# Redesigning an Antibody Fv Against a Streptococcus Acetyltransferase

The target is an acetyltransferase from Streptococcus, possibly one domain of it: MDKQAHSENQITLLALLNDEIAGIVNITADQRKRVQHIGDLFIVIGKKYWNNGLGSLLLEEVVEWAQASGILRRLQLTVQTRNQAAVHLYQKNGFVIEGRQDRGAYIEEGKFIDVYLMGRLID

The starting binder is an antibody Fv, with residues numbered sequentially along each chain: VH: QVQLQQSGAELVKPGASVKISCKASGVNFKASLINWVKQRPGKGLEWIGQILLFIGVTNYNGKFKGKATLTADKSSSTAYMQLSSLSSEDSAVYFCARWNLESETIAMDYWGQGTSVTVSS VL: DIQMTQTTSSLSASLGDRVTISCRASQDISNYLNWYQQKPDGTVKLLIYYASNLQSGVPSRFSGSGSGTDYSLTISNLEQEDIATYFCQQDDKSPYTFGGGTKLEIK

Folding the sequences together gives this model.
Amino acid sequence: MDKQAHSENQITLLALLNDEIAGIVNITADQRKRVQHIGDLFIVIGKKYWNNGLGSLLLEEVVEWAQASGILRRLQLTVQTRNQAAVHLYQKNGFVIEGRQDRGAYIEEGKFIDVYLMGRLID
Amino acid sequence: QVQLQQSGAELVKPGASVKISCKASGVNFKASLINWVKQRPGKGLEWIGQILLFIGVTNYNGKFKGKATLTADKSSSTAYMQLSSLSSEDSAVYFCARWNLESETIAMDYWGQGTSVTVSS
Amino acid sequence: DIQMTQTTSSLSASLGDRVTISCRASQDISNYLNWYQQKPDGTVKLLIYYASNLQSGVPSRFSGSGSGTDYSLTISNLEQEDIATYFCQQDDKSPYTFGGGTKLEIK
Repeated sequence: MDKQAHSENQITLLALLNDEIAGIVNITADQRKRVQHIGDLFIVIGKKYWNNGLGSLLLEEVVEWAQASGILRRLQLTVQTRNQAAVHLYQKNGFVIEGRQDRGAYIEEGKFIDVYLMGRLID
Repeated sequence: QVQLQQSGAELVKPGASVKISCKASGVNFKASLINWVKQRPGKGLEWIGQILLFIGVTNYNGKFKGKATLTADKSSSTAYMQLSSLSSEDSAVYFCARWNLESETIAMDYWGQGTSVTVSS
Repeated sequence: DIQMTQTTSSLSASLGDRVTISCRASQDISNYLNWYQQKPDGTVKLLIYYASNLQSGVPSRFSGSGSGTDYSLTISNLEQEDIATYFCQQDDKSPYTFGGGTKLEIK
């Protein structure tokens, strides 16, 4: 697992398997003092690596990094409501559903999808 | 929406280098792998390698290590391929093609228009 | 490296025909097999991914089948616009390799 910290509140973790890019997780955050404590979480696992625990591993690692940051106090994300496996994974890792937006995103296939807004506090 | 726009045709001399570009618009650059594919006249397709736009991590076909160098500029969502020490065997059309890690489509789903490279003495 | 073989390099058929293009992998690729269409002007388009899934915007007369090492692309009710070269490609293991292509012409 390769790690690249971009700042005190931003990081990227990369999973490589046999030279193939298997997954990525990233926290982006604003540098402005009023909101720099909020990390926007992005995670994607290549489909052929699903169901191997890689998503859980990357999420756990990035949450640990965020907890040690000294600056992040909240992580947040959006996830398709239909992606119940991902919702379950996030809930096991302390994320709670804070809202739902019907037609919350426009995706490349020209479709609108419903999303959950999920958040986790870091103390 | 998704569009891959490649740079124009190149006519170059043997031994020179060339750098061609692929600008990806309408994509999430954090999940976008840009693949490069070679097609010689009358020949099939050869996968050269791929690069993750976000952080510039590469995976090369070993056949092209030392020949091709892939780079990316995430601020412009543009991938580059440099071909070095050009010979007549490098004369080909070169495509870029996007693989979206977020998609259930496990494939190169959008292709650029191709860039013709001609190496002449 | 996984070798992909399309034994038929050229195929001629009539409008309205049903044609099948074969592709064989040198080892089991677990349905990680894609089909691409290259038109005479050189443009390339994804048709089928993961052996049998039809890409958005591709006409339903295209279908893919197979498993293990043996895969097929079927075009039903052949149309003039289907004049193209068809490539299979595996993405099970890097380097991701292509078949040699099958050029389809209409009589």

Structures and binding outcomes alike are computed here; none has been measured.

## 1. VH A31P + I55A + V57I

The first trial changes one residue in CDR-H1 and two in CDR-H2. A31 only grazes the target's F42. I55 packs against T12 and L14 of the target, and V57 against L14 and I21.

If the binder is given A31P + I55A + V57I, it will likely bind the target worse. That is the prediction, so the starting design stays the best design so far.

P31 still just grazes F42. A55 keeps only slight contact, with Q4 and T12, while I57 holds L14 but no longer packs on I21. A plausible reason is the lost greasy contact in CDR-H2, though the three mutations cannot be separated.

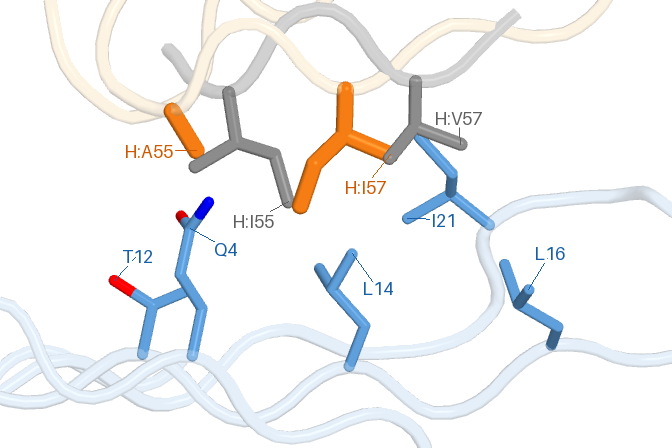
VH I55A and V57I near the target's T12, L14 and I21, with old side chains gray, new ones orange and target residues blue. Throughout, dashed lines are the polar contacts of just the one model drawn; the text follows the consensus of the predictions, so the two can differ.

## 2. VH W99E + E102L + I106S

All three mutations fall in CDR-H3. W99 has no lasting contact with the target, E102 packs on F42 and V44, and I106 lightly touches K47.

Once W99E + E102L + I106S is introduced, the interaction between this binder and the target is predicted to weaken greatly. None of the three is kept.

The model finds no binding arrangement it can trust, so the new contacts cannot be read. Putting an acid at 99 and a small polar group at 106 may disturb a largely hydrophobic loop, but that is only an inference.

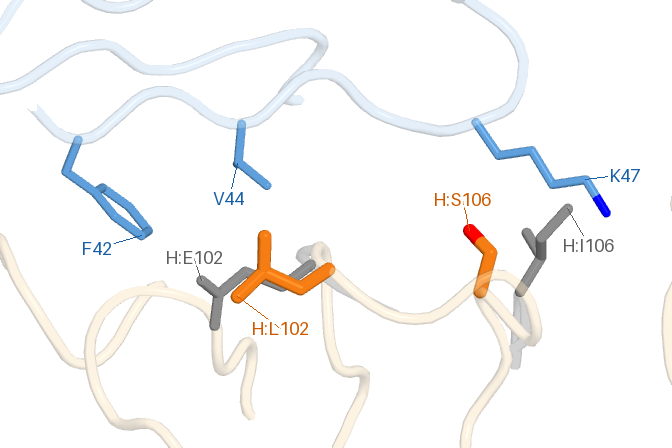
VH E102L and I106S beside the target's F42, V44 and K47.

## 3. VH L52I + I106F

L52, in CDR-H2, packs on the target's I21 and I24. I106, in CDR-H3, lightly touches K47. Both replacements are hydrophobic.

In the L52I + I106F variant, the bond with the target is predicted to be much weaker than in the running best. The starting design still leads.

Again no reliable pose emerges. Since polarity hardly changes, side-chain shape or size may matter here, but the contacts cannot show which mutation is responsible.

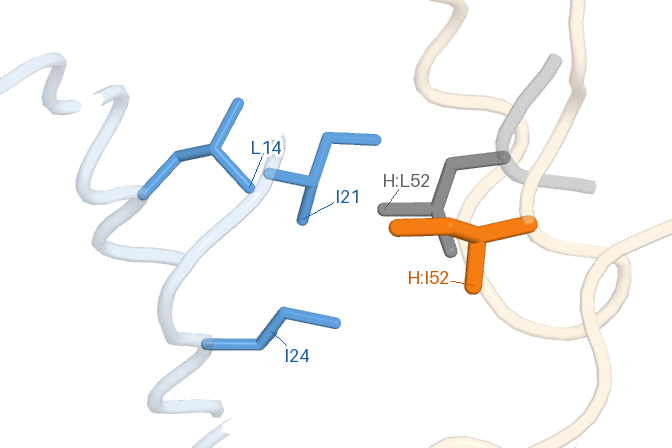
VH L52I near the target's L14, I21 and I24.

## 4. VH L101T + VH E104L + VL Y96F

L101, in CDR-H3, packs on the target's V44. Its neighbor E104 comes only marginally close to K47 and W50. Across the interface, Y96 in CDR-L3 packs on E20.

If this binder is edited by L101T + E104L + Y96F, it is predicted to bind the target far less strongly. All three mutations are dropped.

The computed complex is too uncertain to give replacement contacts. Threonine is smaller and more polar than leucine, which may suit V44 less well, but the other two mutations could share the blame.

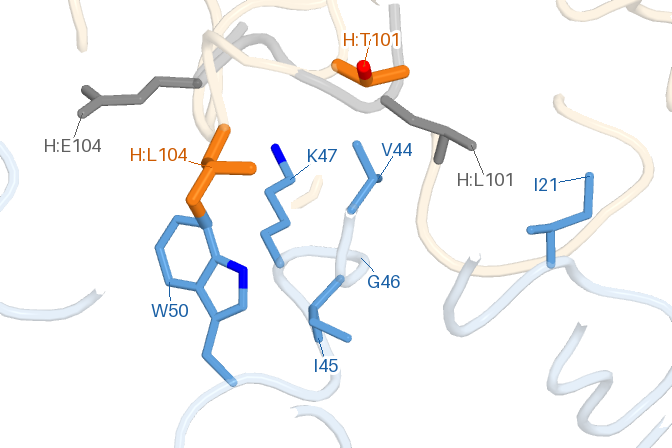
VH L101T and E104L near the target's V44, K47 and W50.

## 5. VH L101G + VL Y32M

This trial returns to L101 and its packing on V44, and also changes Y32 in CDR-L1, which packs on the target's K48.

The L101G + Y32M variant of this binder is, by prediction, a far weaker binder than the running best. The original residues remain.

No dependable pose is available. Glycine has no side chain with which to cover V44, a likely contributor to the loss. Methionine also removes the aromatic ring at 32, so the effect cannot be assigned to one position.

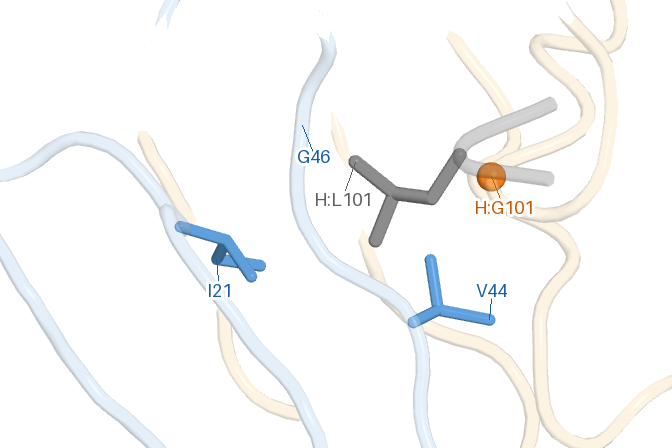
VH L101G near the target's I21, V44 and G46.

## 6. VH R98Q + VH E104D + VL Y32R

R98, in CDR-H3, forms a salt bridge with the target's E108. E104 has marginal contact with K47 and W50, and Y32 of VL packs on K48.

If the binder is given R98Q + E104D + Y32R, it will likely bind the target worse, according to the prediction. The best design so far is unchanged.

Q98 makes no lasting contact, as expected once the positive charge is gone. D104 gains a salt bridge with K47, and R32 still packs on K48 despite their like charges. VH N59 also loses its packing on D19. The new salt bridge evidently does not make up for the combined changes.

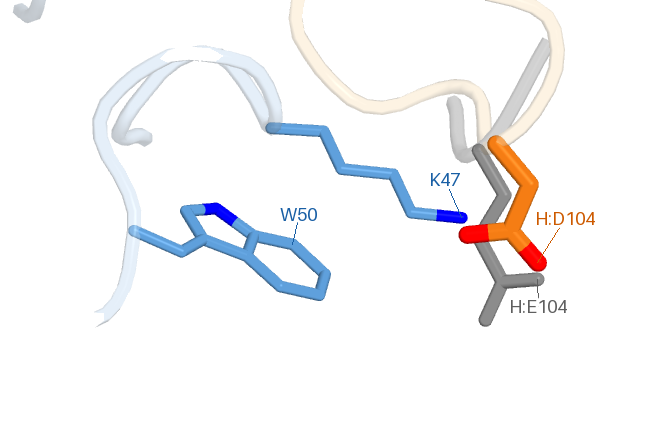
VH E104D beside the target's K47 and W50.

## 7. VH I55A + VL S94N + VL Y96F

I55 packs on T12 and L14. In CDR-L3, S94 lightly touches the target's E20, while Y96 packs on it.

Once I55A + S94N + Y96F is introduced, the interaction between this binder and the target is predicted to weaken. The mutations are not carried forward.

A55 retains L14 but loses T12. N94 stays at the margin, near D19 and E20, and F96 still packs on E20. VH N59 no longer packs on D19. The smaller side chain at 55 may leave less contact, but the trial does not isolate its effect.

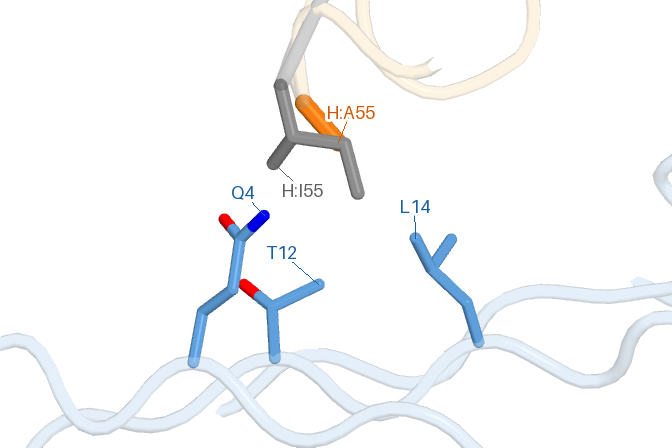
VH I55A near the target's Q4, T12 and L14.

## 8. VH K30L + L101F

K30, in CDR-H1, hydrogen-bonds to the target's N26 and packs on F42. L101 packs on V44.

In the K30L + L101F variant, the bond with the target is predicted to be much weaker than in the running best. Both positions revert.

L30 keeps F42 but loses the hydrogen bond, since leucine's side chain cannot form one. F101 spreads over I21, A22, G23, V44, I45 and G46, while VH V57 loses I21. Wider contact at 101 therefore does not guarantee better predicted binding.

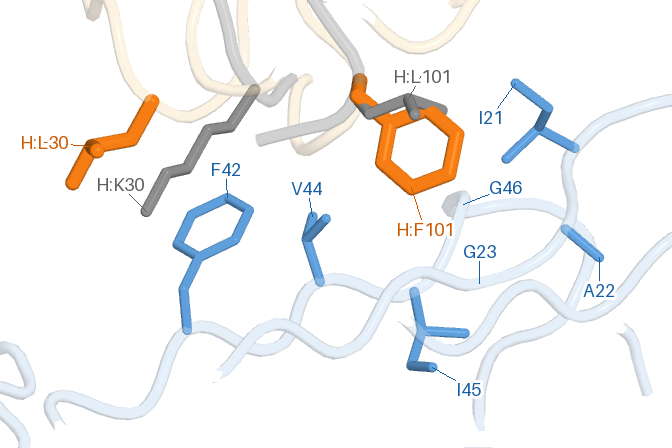
VH K30L and L101F near the target's F42, V44 and G46.

## 9. VH G26Y + R98P + E102G

G26, in CDR-H1, barely reaches E108. R98 forms a salt bridge with that same target residue, and E102 packs on F42 and V44.

If this binder is edited by G26Y + R98P + E102G, it is predicted to bind the target about as strongly. With no clear gain, the starting design is retained.

Y26 and P98 make no lasting contact. G102 has only light contacts, from V44 to K47 and with W50, but VH L101 gains packing on G23 and G46. Those gains may offset the lost salt bridge, though the contacts alone cannot prove it.

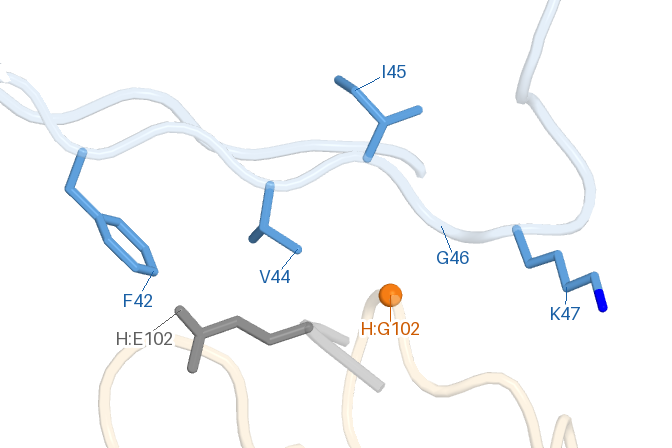
VH E102G near the target's F42, V44 and K47.

## 10. VH R98H + VL Y32F + VL Y96K

R98 again starts with its salt bridge to E108. Y32 packs on K48, and Y96 packs on E20.

The R98H + Y32F + Y96K variant of this binder is, by prediction, a far weaker binder than the running best. None of its mutations is adopted.

H98 makes no lasting contact, F32 still packs on K48, and K96 hardly meets E20 despite their opposite charges. VH F54 gains F42, and L101 gains G46 and a backbone hydrogen bond with K47. However, K30 loses N26, and I55 loses T12 and L14. Lost contacts across several loops may explain the drop.

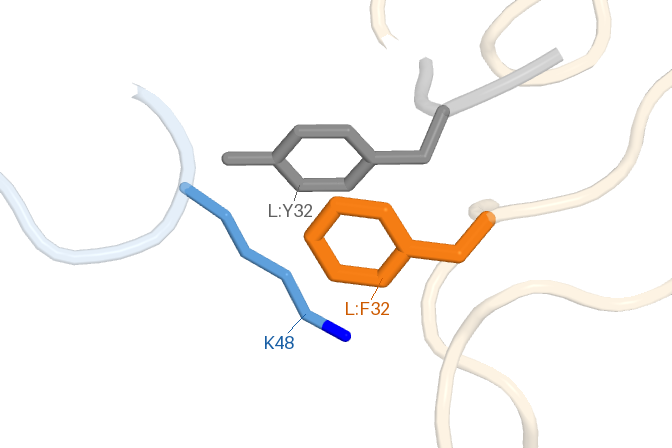
VL Y32F beside the target's K48.

## 11. VH G26T + VL D91Y

G26 barely reaches E108. D91, in CDR-L3, hydrogen-bonds to the target's K48 through its own backbone.

If the binder is given G26T + D91Y, it will likely bind the target no differently, by the model's estimate. The mutations are set aside.

T26 makes no lasting contact. Y91 keeps the bond to K48, consistent with a contact that depends on the backbone rather than the side chain. VH E102 loses its packing on F42, without a clear predicted penalty.

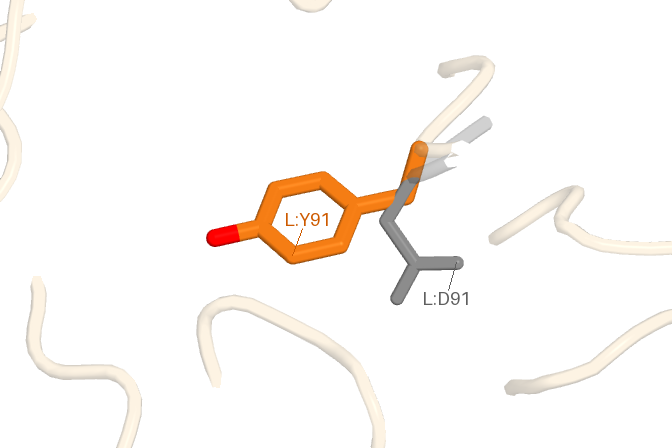
VL D91Y, with no target residue close enough to be drawn.

## 12. VH R98N + N100Y

Both mutations are in CDR-H3. R98 forms the salt bridge with E108, and N100 lightly touches the same glutamate.

Once R98N + N100Y is introduced, the interaction between this binder and the target is predicted to weaken. The original pair stays.

Neither N98 nor Y100 makes a lasting contact. L101 gains G46, but N59 stops packing on D19 and E102 stops packing on F42. Removing the positive charge facing E108 is a reasonable partial explanation.

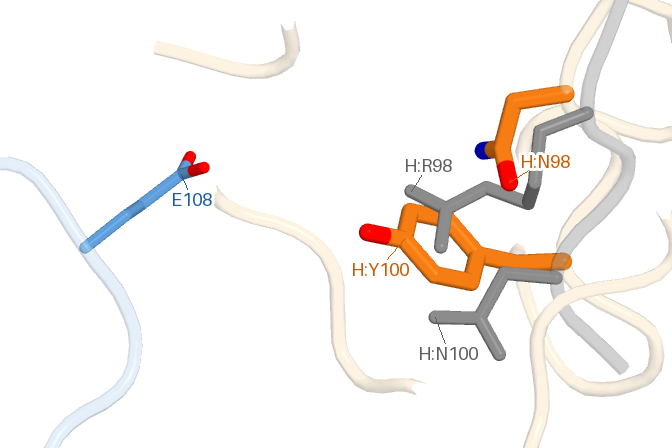
VH R98N and N100Y near the target's E108.

## 13. VH G26P + VH F54A + VL S94N

G26 barely reaches E108. F54, in CDR-H2, packs on T12 and N26, and S94 of VL lightly touches E20.

In the G26P + F54A + S94N variant, the bond with the target is predicted to be about as strong as in the running best. The starting design remains in place.

The whole pose shifts. P26 packs on the target's Y106, A54 on F42, and N94 on D19, with added hydrogen bonds to N18 and D19. K30 trades N26 for the backbone of I43 and also packs on V44; L52 gains F42, while I55 loses T12 and L14. New contacts may compensate for lost ones, so this is no clean test of F54.

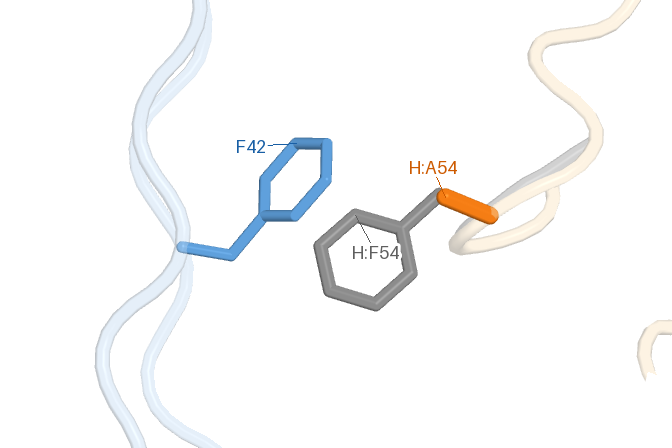
VH F54A near the target's F42, with the old binder laid onto the new pose.

## 14. VH E102D + S103G

E102 packs on F42 and V44. Next to it in CDR-H3, S103 has no lasting target contact.

If this binder is edited by E102D + S103G, it is predicted to bind the target more strongly. Both mutations are carried forward, making this the best design so far.

D102 keeps V44 but gives up F42, and G103 still makes no lasting contact. Elsewhere in VH, L33 gains I21 and L101 gains G46. The shorter acid may let the neighboring hydrophobic residues settle better, but the two mutations are not separated.

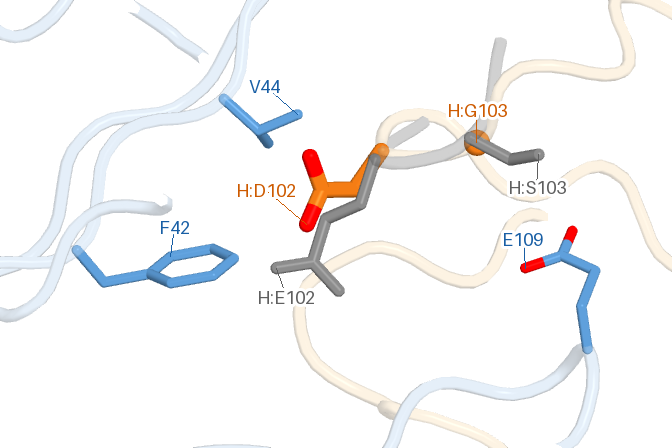
VH E102D and S103G near the target's F42, V44 and E109.

## 15. VH F54L + L101S

In the updated design, F54 packs on I24 and N26, and L101 on V44 and G46.

The F54L + L101S variant of this binder is, by prediction, a far weaker binder than the running best. D102 and G103 stay; the new mutations do not.

The model offers no trustworthy pose. Serine is small and polar, a probable mismatch for V44, but the loss of the aromatic ring at 54 may also contribute.

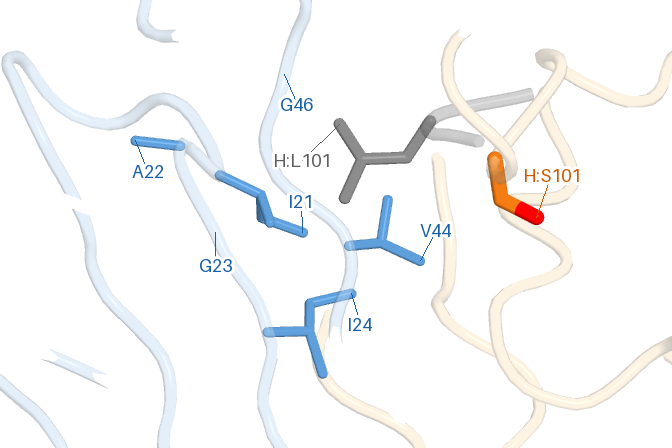
VH L101S near the target's I21, V44 and G46.

## 16. VH S32T + I55T

S32, in CDR-H1, has no lasting target contact. I55 packs on T12 and L14.

If the binder is given S32T + I55T, it will likely bind the target better, the prediction says. Both mutations join E102D + S103G in the new best design so far.

T32 remains without lasting contact. T55 keeps L14 but not T12, and VL S94 gains packing on E20. The contacts only partly explain the gain; that light-chain contact may help.

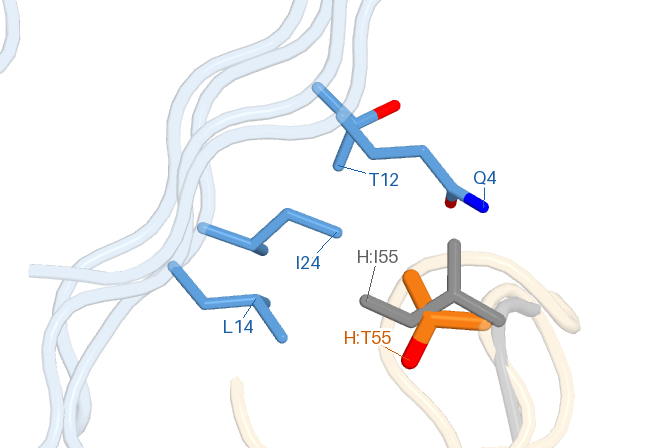
VH I55T near the target's T12, L14 and I24.

## 17. VH V57T + W99Y + N100R

V57 packs on L14 and I21. W99 has no lasting target contact, and N100 only skims E108.

Once V57T + W99Y + N100R is introduced, the interaction between this binder and the target is predicted to strengthen. All three mutations are kept.

T57 preserves both contacts, and Y99 still has no lasting one. R100 packs on E108 and forms salt bridges with E108 and E109. VL Y96 gains a hydrogen bond to E20, while L101 loses G46. Opposite charges at R100 offer the likeliest explanation, though the mutations arrive together.

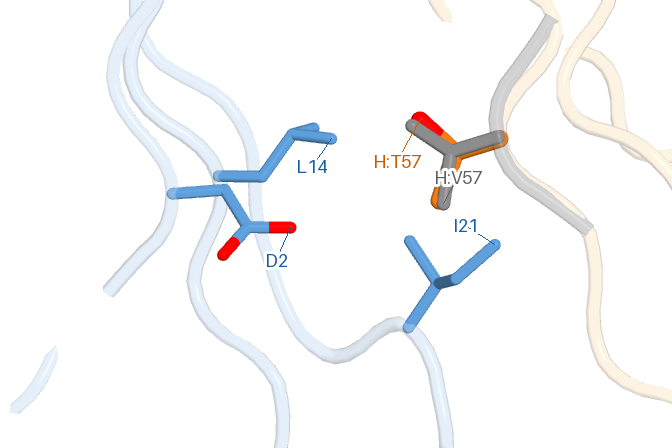
VH V57T near the target's D2, L14 and I21.

## The final design

The last trial gives the overall best design, predicted to bind far more strongly than the start. It carries VH S32T, I55T, V57T, W99Y, N100R, E102D and S103G, with VL unchanged: VH: QVQLQQSGAELVKPGASVKISCKASGVNFKATLINWVKQRPGKGLEWIGQILLFTGTTNYNGKFKGKATLTADKSSSTAYMQLSSLSSEDSAVYFCARYRLDGETIAMDYWGQGTSVTVSS VL: DIQMTQTTSSLSASLGDRVTISCRASQDISNYLNWYQQKPDGTVKLLIYYASNLQSGVPSRFSGSGSGTDYSLTISNLEQEDIATYFCQQDDKSPYTFGGGTKLEIK

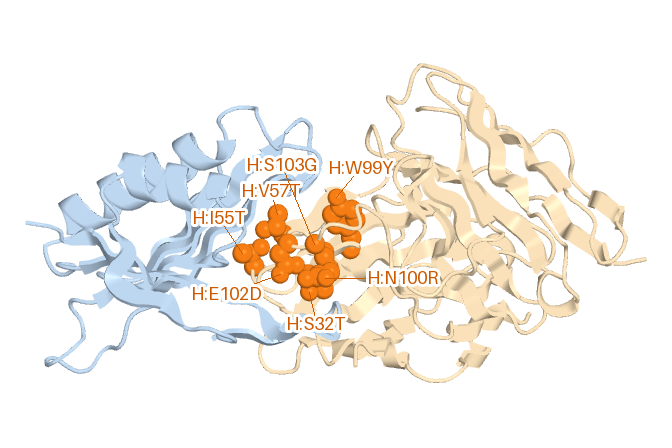
The whole final complex, with the target pale blue, the binder pale orange and the changed side chains as orange spheres.

## What this target wants from a binder

The predictions favor a hydrophobic center flanked by polar and charged contacts. At VH 101, leucine facing V44 is the safest choice: threonine, glycine, serine and phenylalanine all appear in much weaker variants, though always with other mutations. L52 suits I21, and even isoleucine there accompanies a large loss. F54 is less certain, because alanine is tolerated when the pose shifts.

At VH 55 and 57, threonine can keep useful contacts with L14, so maximum greasiness is unnecessary. K30 can pair a hydrogen bond to N26 with packing on F42. Near E108 and E109, arginine at VH 100 is favored. R98 also supplies a matching charge, but its loss is not always costly in combination.

On VL, Y96 suits E20 and Y32 suits K48; their replacements appear only in weaker variants, again never alone. D91 and D92 reach K48 through their backbones, so loop shape may matter more than side chain there, as D91Y suggests. The predictions advise against trimming L101 or judging a mutation by contact gains alone.